Client: The target is the bacterial Stage V sporulation protein G, possibly a single domain of it: MKVKLLRFYPFETSLKKPRLLGYADVELENIIIIRNIKLFESRHGGYFIQLPEVQKDGRSYVIIDIKSKDLLESIRRVVVDYYKENILSALSSGG

The starting nanobody is: QVQLVESGGGLVQPGRSLRLSCAASGYTLSFNYMAWYRQAPGKQRELVASILYDGSADYADSVKGRFTISRDNGKNTVYLQMNSLKPEDTAVYYCNVKVQSYWGQGTQVTVSS

Predicted complex (target, then binder):
Amino acid sequence: MKVKLLRFYPFETSLKKPRLLGYADVELENIIIIRNIKLFESRHGGYFIQLPEVQKDGRSYVIIDIKSKDLLESIRRVVVDYYKENILSALSSGG
Amino acid sequence: QVQLVESGGGLVQPGRSLRLSCAASGYTLSFNYMAWYRQAPGKQRELVASILYDGSADYADSVKGRFTISRDNGKNTVYLQMNSLKPEDTAVYYCNVKVQSYWGQGTQVTVSS
């Protein structure tokens, strides 16, 4: 399945782990755009994503449920690769 | 939508073991982040252990070597094997699925002579 990163929004500089690094919008098969995917860094420097959800009355509700492990990994890889190559490298260079 | 069912808490003597379970239900089989937190009376809630979908696990220093987090992705369930329990492990243990999003009701673990 074709996955394209559309945009990454660096958002959070919290030191609290897991650390929120920002949000991503991705496009699937040139057909579906999923916006506001969260990118986290784990305590050991690994990366993972969380799909968008709705908050109402202090509760979280699922609005997107991807049942394909391979698709989730493809999305994660595209977002993580973009972050490392474009955000993390720029911070190191501009340092 | 998402429901978390925790089990396995109780009163045990020091040096004994307990196994906590937390089953997540709903439509999602793709929770990447699952974790156990604990809160003792008068203390802040602290991360005990976390595990990603690929099995990568992380532990608080105070439990490393004694506790093991694991998950069964087919059952959407996370476990905490707690060995060599000490009185300082006494707390309410909370299951967390997706960072800060879904929480269990908590299960009491009491380690006392």

How does it sit?

Consultant: Every structure and outcome here is a computed prediction, not a measurement. Numbering is sequential along each chain, with no antibody scheme. The binder's CDR3 lies against the target's strands, with V99 touching target P18, F40, F48 and Q50. Binder Y33 and L52 also meet target F48. Farther out, binder Q1 and Y102 reach the target's S60 to V62 stretch, T28 hydrogen-bonds to target D65, and D58 rests against target R43 and H44.

Client: What do K98→L and S101→D do in CDR3?

Consultant: Binder K98 touches target Q50, hydrogen-bonds to the L51 backbone and forms a salt bridge with E53, to which binder S101 also hydrogen-bonds. The pair is predicted to be deleterious, and no reliable pose emerges. Removing a positive charge while adding a negative one near E53 may be responsible.

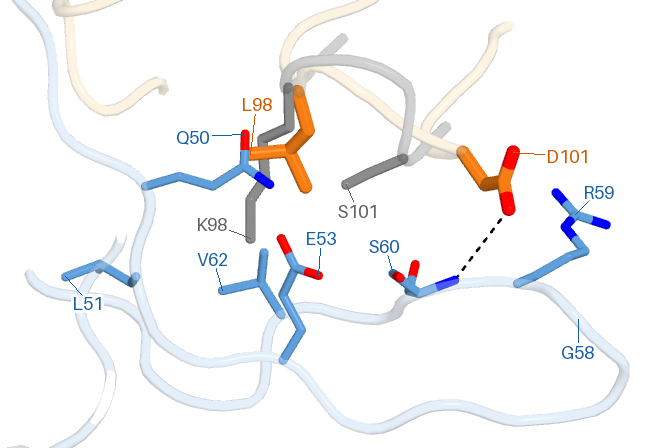
K98→L and S101→D near target Q50, L51 and E53, with old side chains gray, new ones orange and target residues blue. Dashes in these pictures mark polar contacts in a single prediction; the text counts only contacts that most of the models share.

Client: And S30→K with N32→P in CDR1?

Consultant: S30 has no stable contact, and N32 only grazes target I49. This variant is predicted to be deleterious, with its placement uncertain. Proline could distort the loop, and lysine may sit poorly near target K67 and K69.

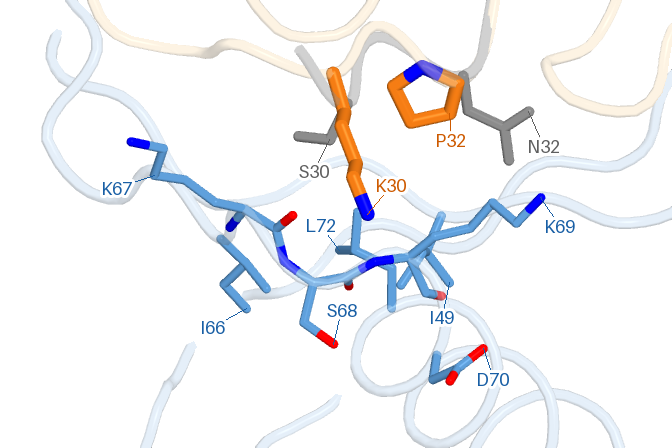
S30→K and N32→P overlaid on the starting pose, near target I49, K67 and K69.

Client: What about Y53→W and D58→T in CDR2?

Consultant: Y53 brushes target K69, while D58 lies against target R43 and H44. The predicted effect is deleterious, so the start remains the incumbent. Without a dependable pose, I can only suggest that tryptophan is too bulky or that the acid beside R43 is missed.

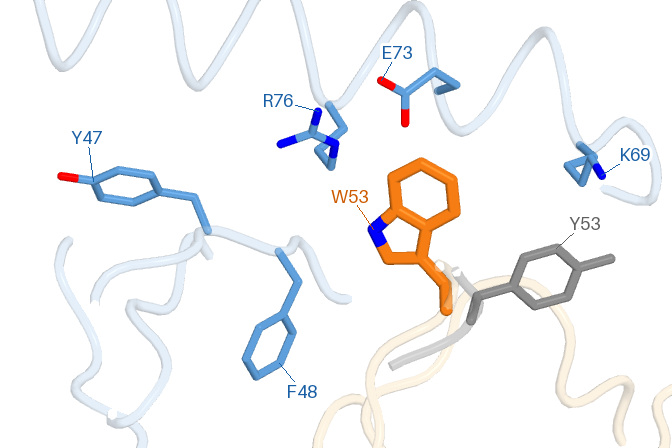
Y53→W overlaid on the starting pose, near target K69, E73 and R76.

Client: Suppose we combine S30→W and K98→D?

Consultant: S30 makes no lasting contact, and K98 engages target Q50, L51 and E53. Together these are predicted to be strongly beneficial, and the variant becomes the incumbent. W30 hydrogen-bonds to the target's K67 backbone and packs against K67, K69 and L72. D98 still touches Q50, although it puts a like charge near E53. Binder S101 gains a hydrogen bond to Q50 and Y102 adds contacts with E53 and Y61, while binder L47 leaves R43. The large ring plausibly helps by covering leucine and the greasy stems of the lysines, but neither substitution is tested alone.

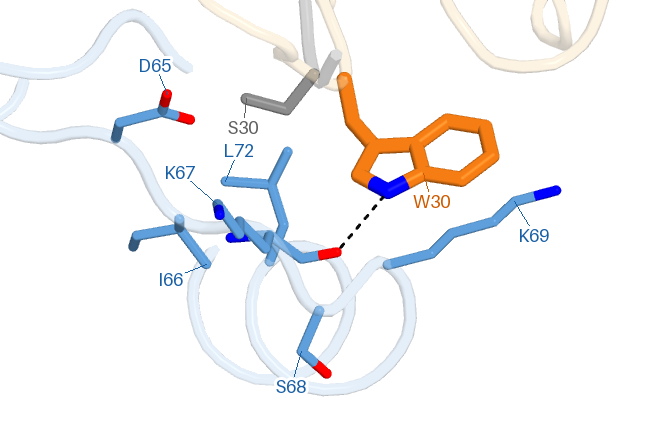
S30→W beside target K67, K69 and L72.

Client: From there, how do N32→S and D98→F fare?

Consultant: In the incumbent, N32 touches target F48 and hydrogen-bonds to the I49 backbone, and D98 meets Q50. The pair is predicted to be deleterious. F98 reaches target Q50 and V62, but S32 holds nothing steadily, and binder W30, S101 and Y102 each lose a contact. The added hydrophobic packing apparently fails to repay those losses.

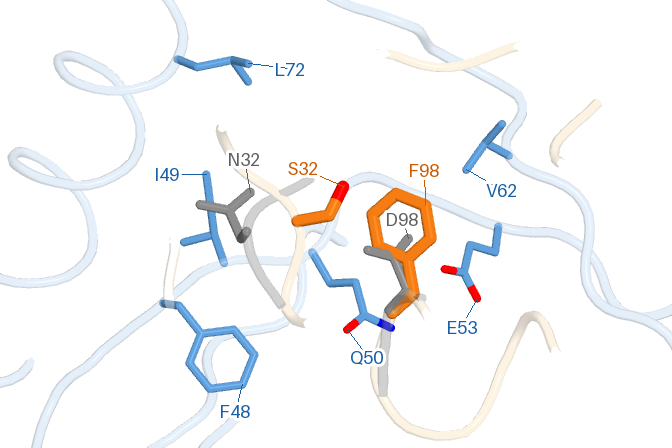
N32→S and D98→F among target F48, I49, Q50 and V62.

Client: How about Y27→F and V99→I?

Consultant: Y27 rests on target D65. V99 nestles among target P18, F40 and F48, its backbone hydrogen-bonded to Q50. Modest as the substitutions look, they are predicted to be strongly deleterious, and no trustworthy pose remains. The space around V99 may be too tight for another carbon, or the tyrosine hydroxyl may matter.

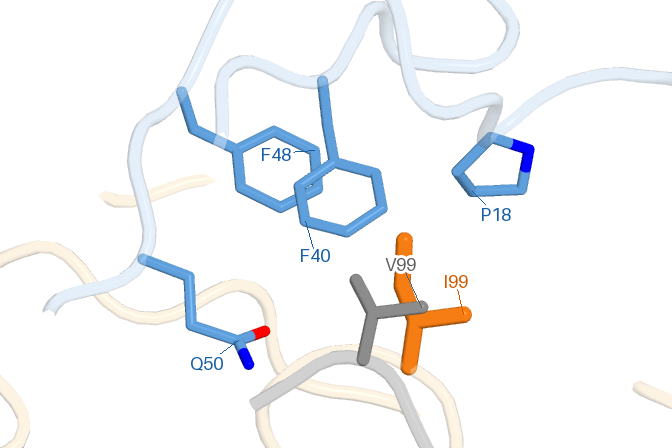
V99→I among target P18, F40, F48 and Q50.

Client: What happens with T28→D and Y33→L?

Consultant: T28 lightly touches target D65 and K67, and Y33 packs against P18 and F48. The prediction is severely deleterious, with no clear placement. Aspartate could be repelled by D65, and leucine may cover the proline and phenylalanine less well than a flat ring does.

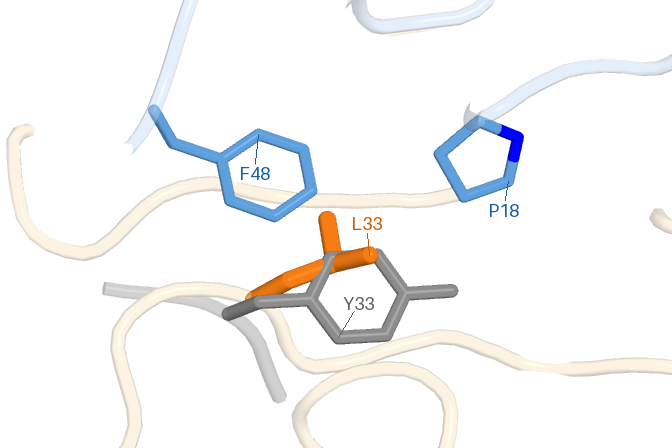
Y33→L beside target P18 and F48.

Client: And F31→L with Y53→F?

Consultant: F31 has no consistent partner. Y53 now packs on target F48 and R76 and hydrogen-bonds to R76. This variant is predicted to be beneficial and takes over as the incumbent. L31 settles against the target's helix at L72, E73 and R76, while F53 keeps only the packing on R76. Binder D98 no longer sits close to E53, though W30 stops packing on K67 and Y102 on E53. Leucine may fit the helix surface better than phenylalanine, but the credit belongs to the pair.

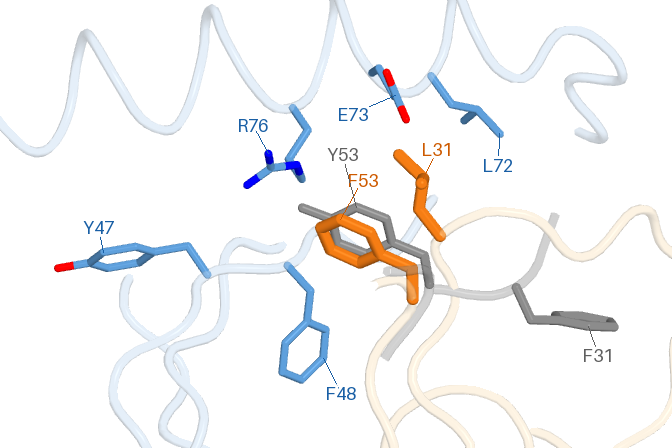
F31→L and Y53→F near target F48, L72, E73 and R76.

Client: What do G26→E and Y102→S give?

Consultant: G26 skims target D65, while Y102 hydrogen-bonds to E53 and spreads over S60, Y61 and V62. They are predicted to be highly deleterious, and the pose becomes unreliable. Serine probably cannot span that surface, and glutamate would bring an acid toward D65.

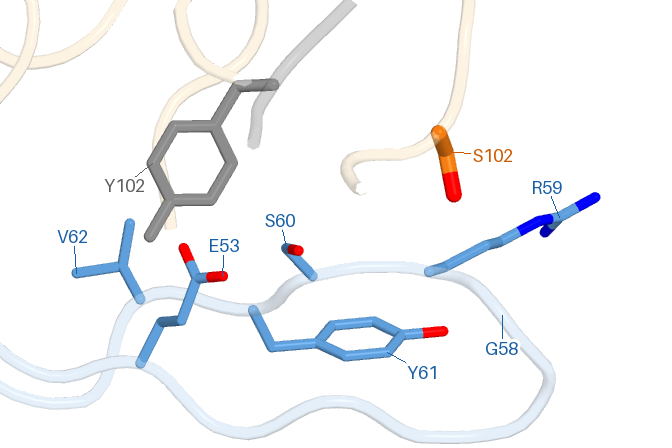
Y102→S overlaid on the incumbent's pose, near target E53, S60, Y61 and V62.

Client: How does the design respond to W30→Q and L52→E?

Consultant: W30 bonds to the target's K67 backbone and leans on K69 and L72. L52 fits against target S42, H44, G46 and F48. A strongly deleterious effect is predicted, without a credible pose. Both substitutions make hydrophobic packing residues polar, and burying a charge beside F48 is likely to be costly.

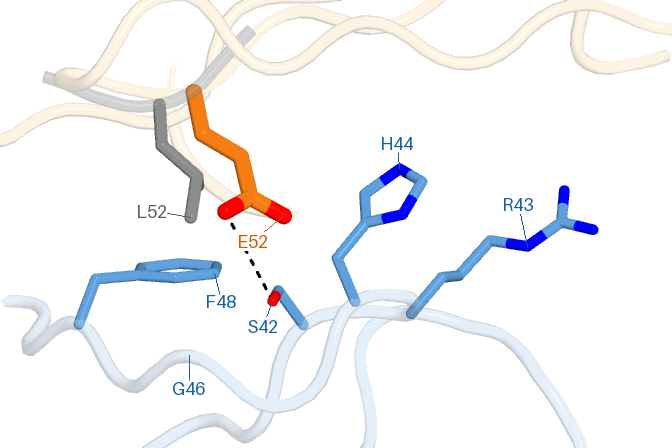
L52→E near target S42, H44, G46 and F48.

Client: What about asparagine at two sites, Y33→N and Y102→N?

Consultant: Y33 covers target P18 and F48, and Y102 engages E53 and S60 to V62. This too is predicted to be strongly deleterious, leaving placement in doubt. Asparagine can hydrogen-bond, but presumably lacks the area and reach of either ring.

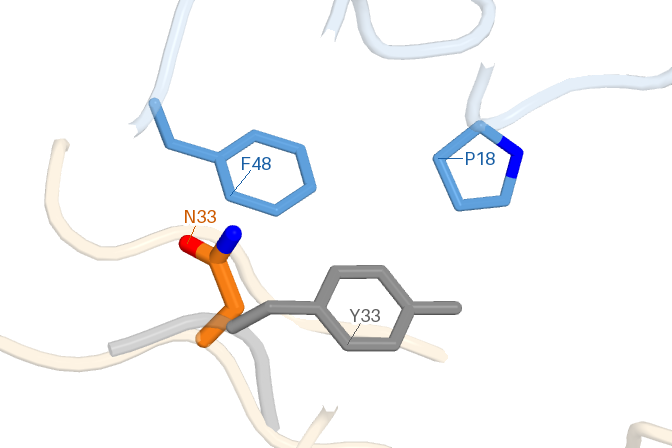
Y33→N overlaid on the incumbent's pose, beside target P18 and F48.

Client: And F53→D together with D98→L?

Consultant: F53 lies on target R76, and D98 on Q50. The variant is predicted to be severely deleterious. D53 finds no stable partner, and L98 only grazes Q50 and V62. Binder Y59 and Y102 gain hydrogen bonds to R43 and V62, respectively, but Q1 and V2 lose contacts with V62, and L31 leaves R76. An opposite charge is apparently no substitute for a ring lying along that arginine.

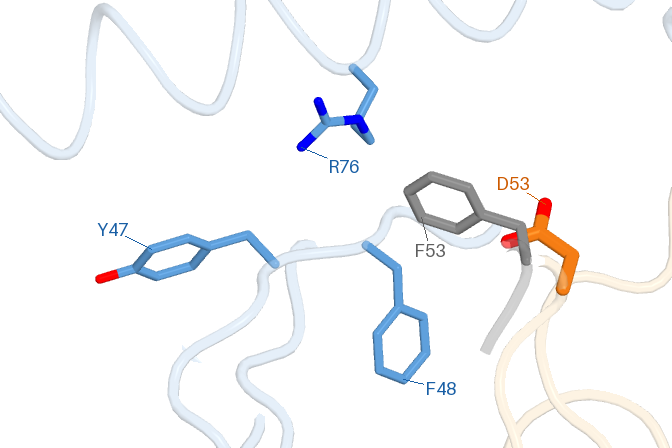
F53→D near target Y47, F48 and R76.

Client: Where do Y27→M and L52→F lead?

Consultant: Y27 now touches target V62 as well as D65, and L52 occupies the patch between S42 and F48. The predicted result is highly deleterious, with no convincing pose. Both replacements are hydrophobic, so shape may be the issue: phenylalanine could crowd the patch, and methionine lacks a flat face.

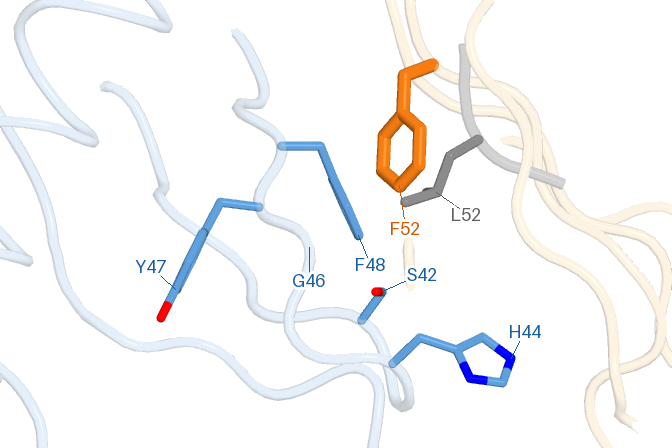
L52→F near target S42, H44, G46 and F48.

Client: What of Y27→G with D98→S?

Consultant: Y27 packs on target V62 and D65, and D98 on Q50. These are predicted to be strongly deleterious, and the binder has no well-defined position. Glycine removes the side chain and probably loosens CDR1, while serine's share is unclear.

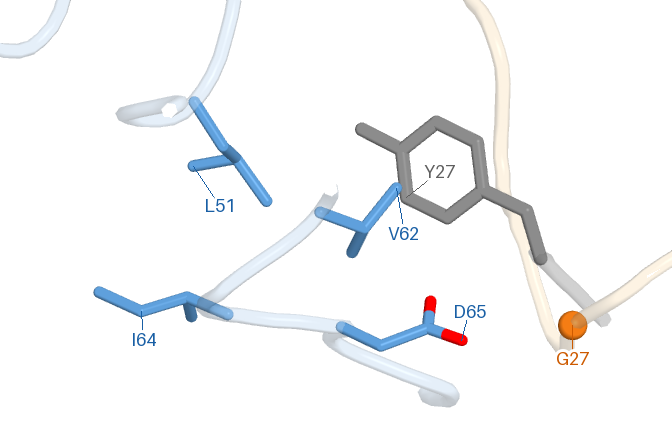
Y27→G near target V62, I64 and D65.

Client: How do W30→S and S101→D compare with the incumbent?

Consultant: W30 sits by target K67, K69 and L72, and S101 hydrogen-bonds to Q50 and E53. The combination is predicted to be heavily deleterious, again without a reliable pose. Reverting to serine gives up the ring's packing, and aspartate would replace a hydrogen-bond donor with a like charge beside E53.

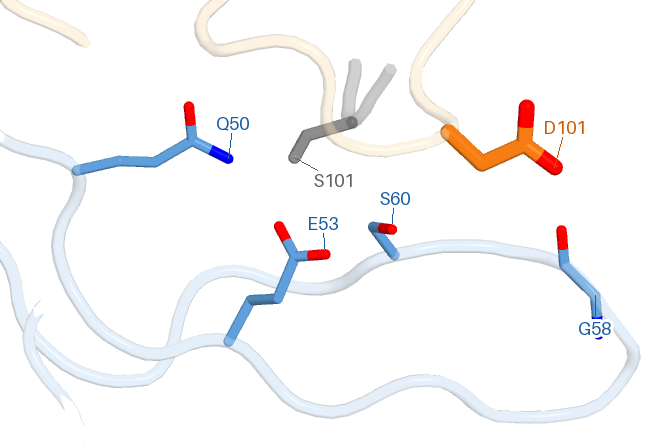
S101→D overlaid on the incumbent's pose, near target Q50 and E53.

Client: And D58→Q with S101→N?

Consultant: D58 touches target R43, while S101 links to Q50 and E53. The prediction is strongly deleterious, and the pose is uncertain. Asparagine is uncharged, so position 101 may be limited by size too, or losing the acid near R43 may be the cost.

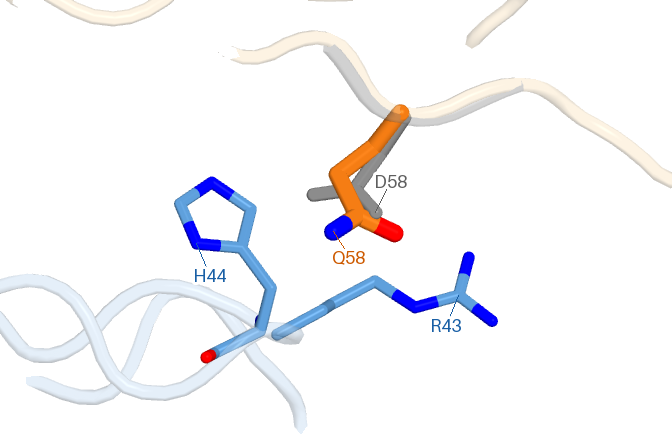
D58→Q overlaid on the incumbent's pose, beside target R43 and H44.

Client: What comes of Y27→H and D98→E?

Consultant: Y27 spans target V62 and D65, and D98 contacts Q50. This pair is predicted to be strongly deleterious. E98 keeps Q50, but H27 merely brushes D65, and binder V2, T28 and L31 lose their packing on V62, K67 and L72, respectively. The smaller ring may leave CDR1 less well seated.

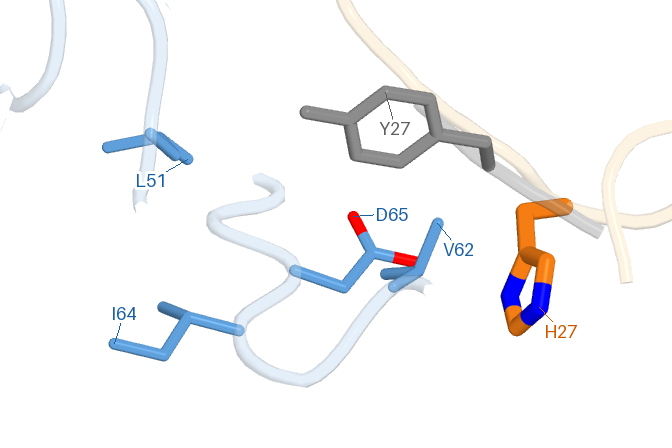
Y27→H near target V62, I64 and D65.

Client: How about Y27→F with L52→V?

Consultant: Y27 meets target V62 and D65, and L52 meets S42, H44, G46 and F48. A sharply deleterious outcome is predicted. F27 retains only V62, and V52 only F48. Binder Q1 loses contacts with Y61 and V62, and L31 with E73. V99 and Y102 gain packing on Q50 and E53, but D98 again lies near E53's like charge. Each trimmed side chain seems too short to cover its whole patch.

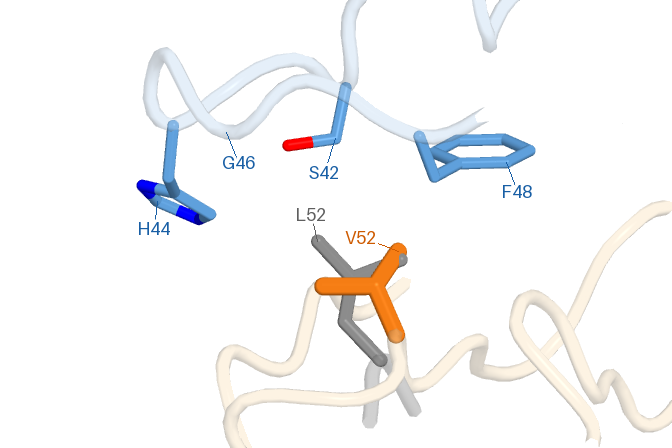
L52→V near target S42, H44, G46 and F48.

Client: Which design comes out best overall?

Consultant: The incumbent, carrying S30→W, F31→L, Y53→F and K98→D. It is predicted to be far better than the start, with moderate confidence in its interface. Its sequence is: QVQLVESGGGLVQPGRSLRLSCAASGYTLWLNYMAWYRQAPGKQRELVASILFDGSADYADSVKGRFTISRDNGKNTVYLQMNSLKPEDTAVYYCNVDVQSYWGQGTQVTVSS

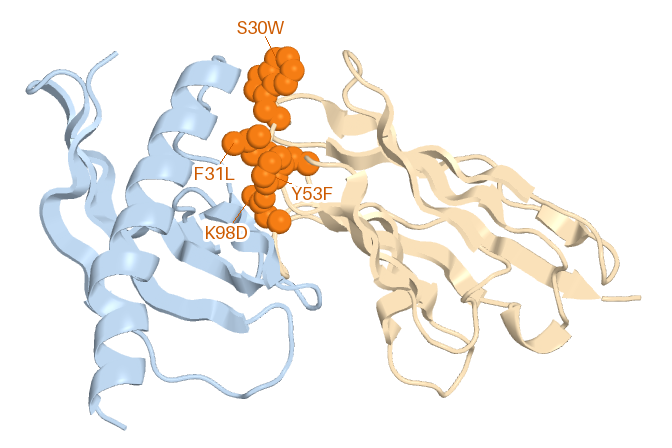
The final complex, with the target pale blue, the binder pale orange and side chains that differ from the start as orange spheres.

Client: So what does this target want from a binder?

Consultant: The predictions favor well-fitted hydrophobic cover on two surfaces. Around target F48, that means valine at binder position 99, tyrosine at 33 and leucine at 52. Along the helix from target K69 to R76, it means tryptophan at 30, leucine at 31 and phenylalanine at 53. At the edges, they favor tyrosines at 27 and 102 by target V62, a small hydrogen-bond donor at 101 for Q50 and E53, and aspartate at 58 beside R43. Aspartate also accompanies the best result at 98, though its contacts do not explain why.

The predictions argue against shrinking those aromatic residues at 27, 30, 33 and 102, resizing L52 or V99, putting charge on the hydrophobic patches, and placing acids at 26, 28 or 101 near target D65 and E53. Since every variant carries two substitutions, each preference at a single position remains an inference.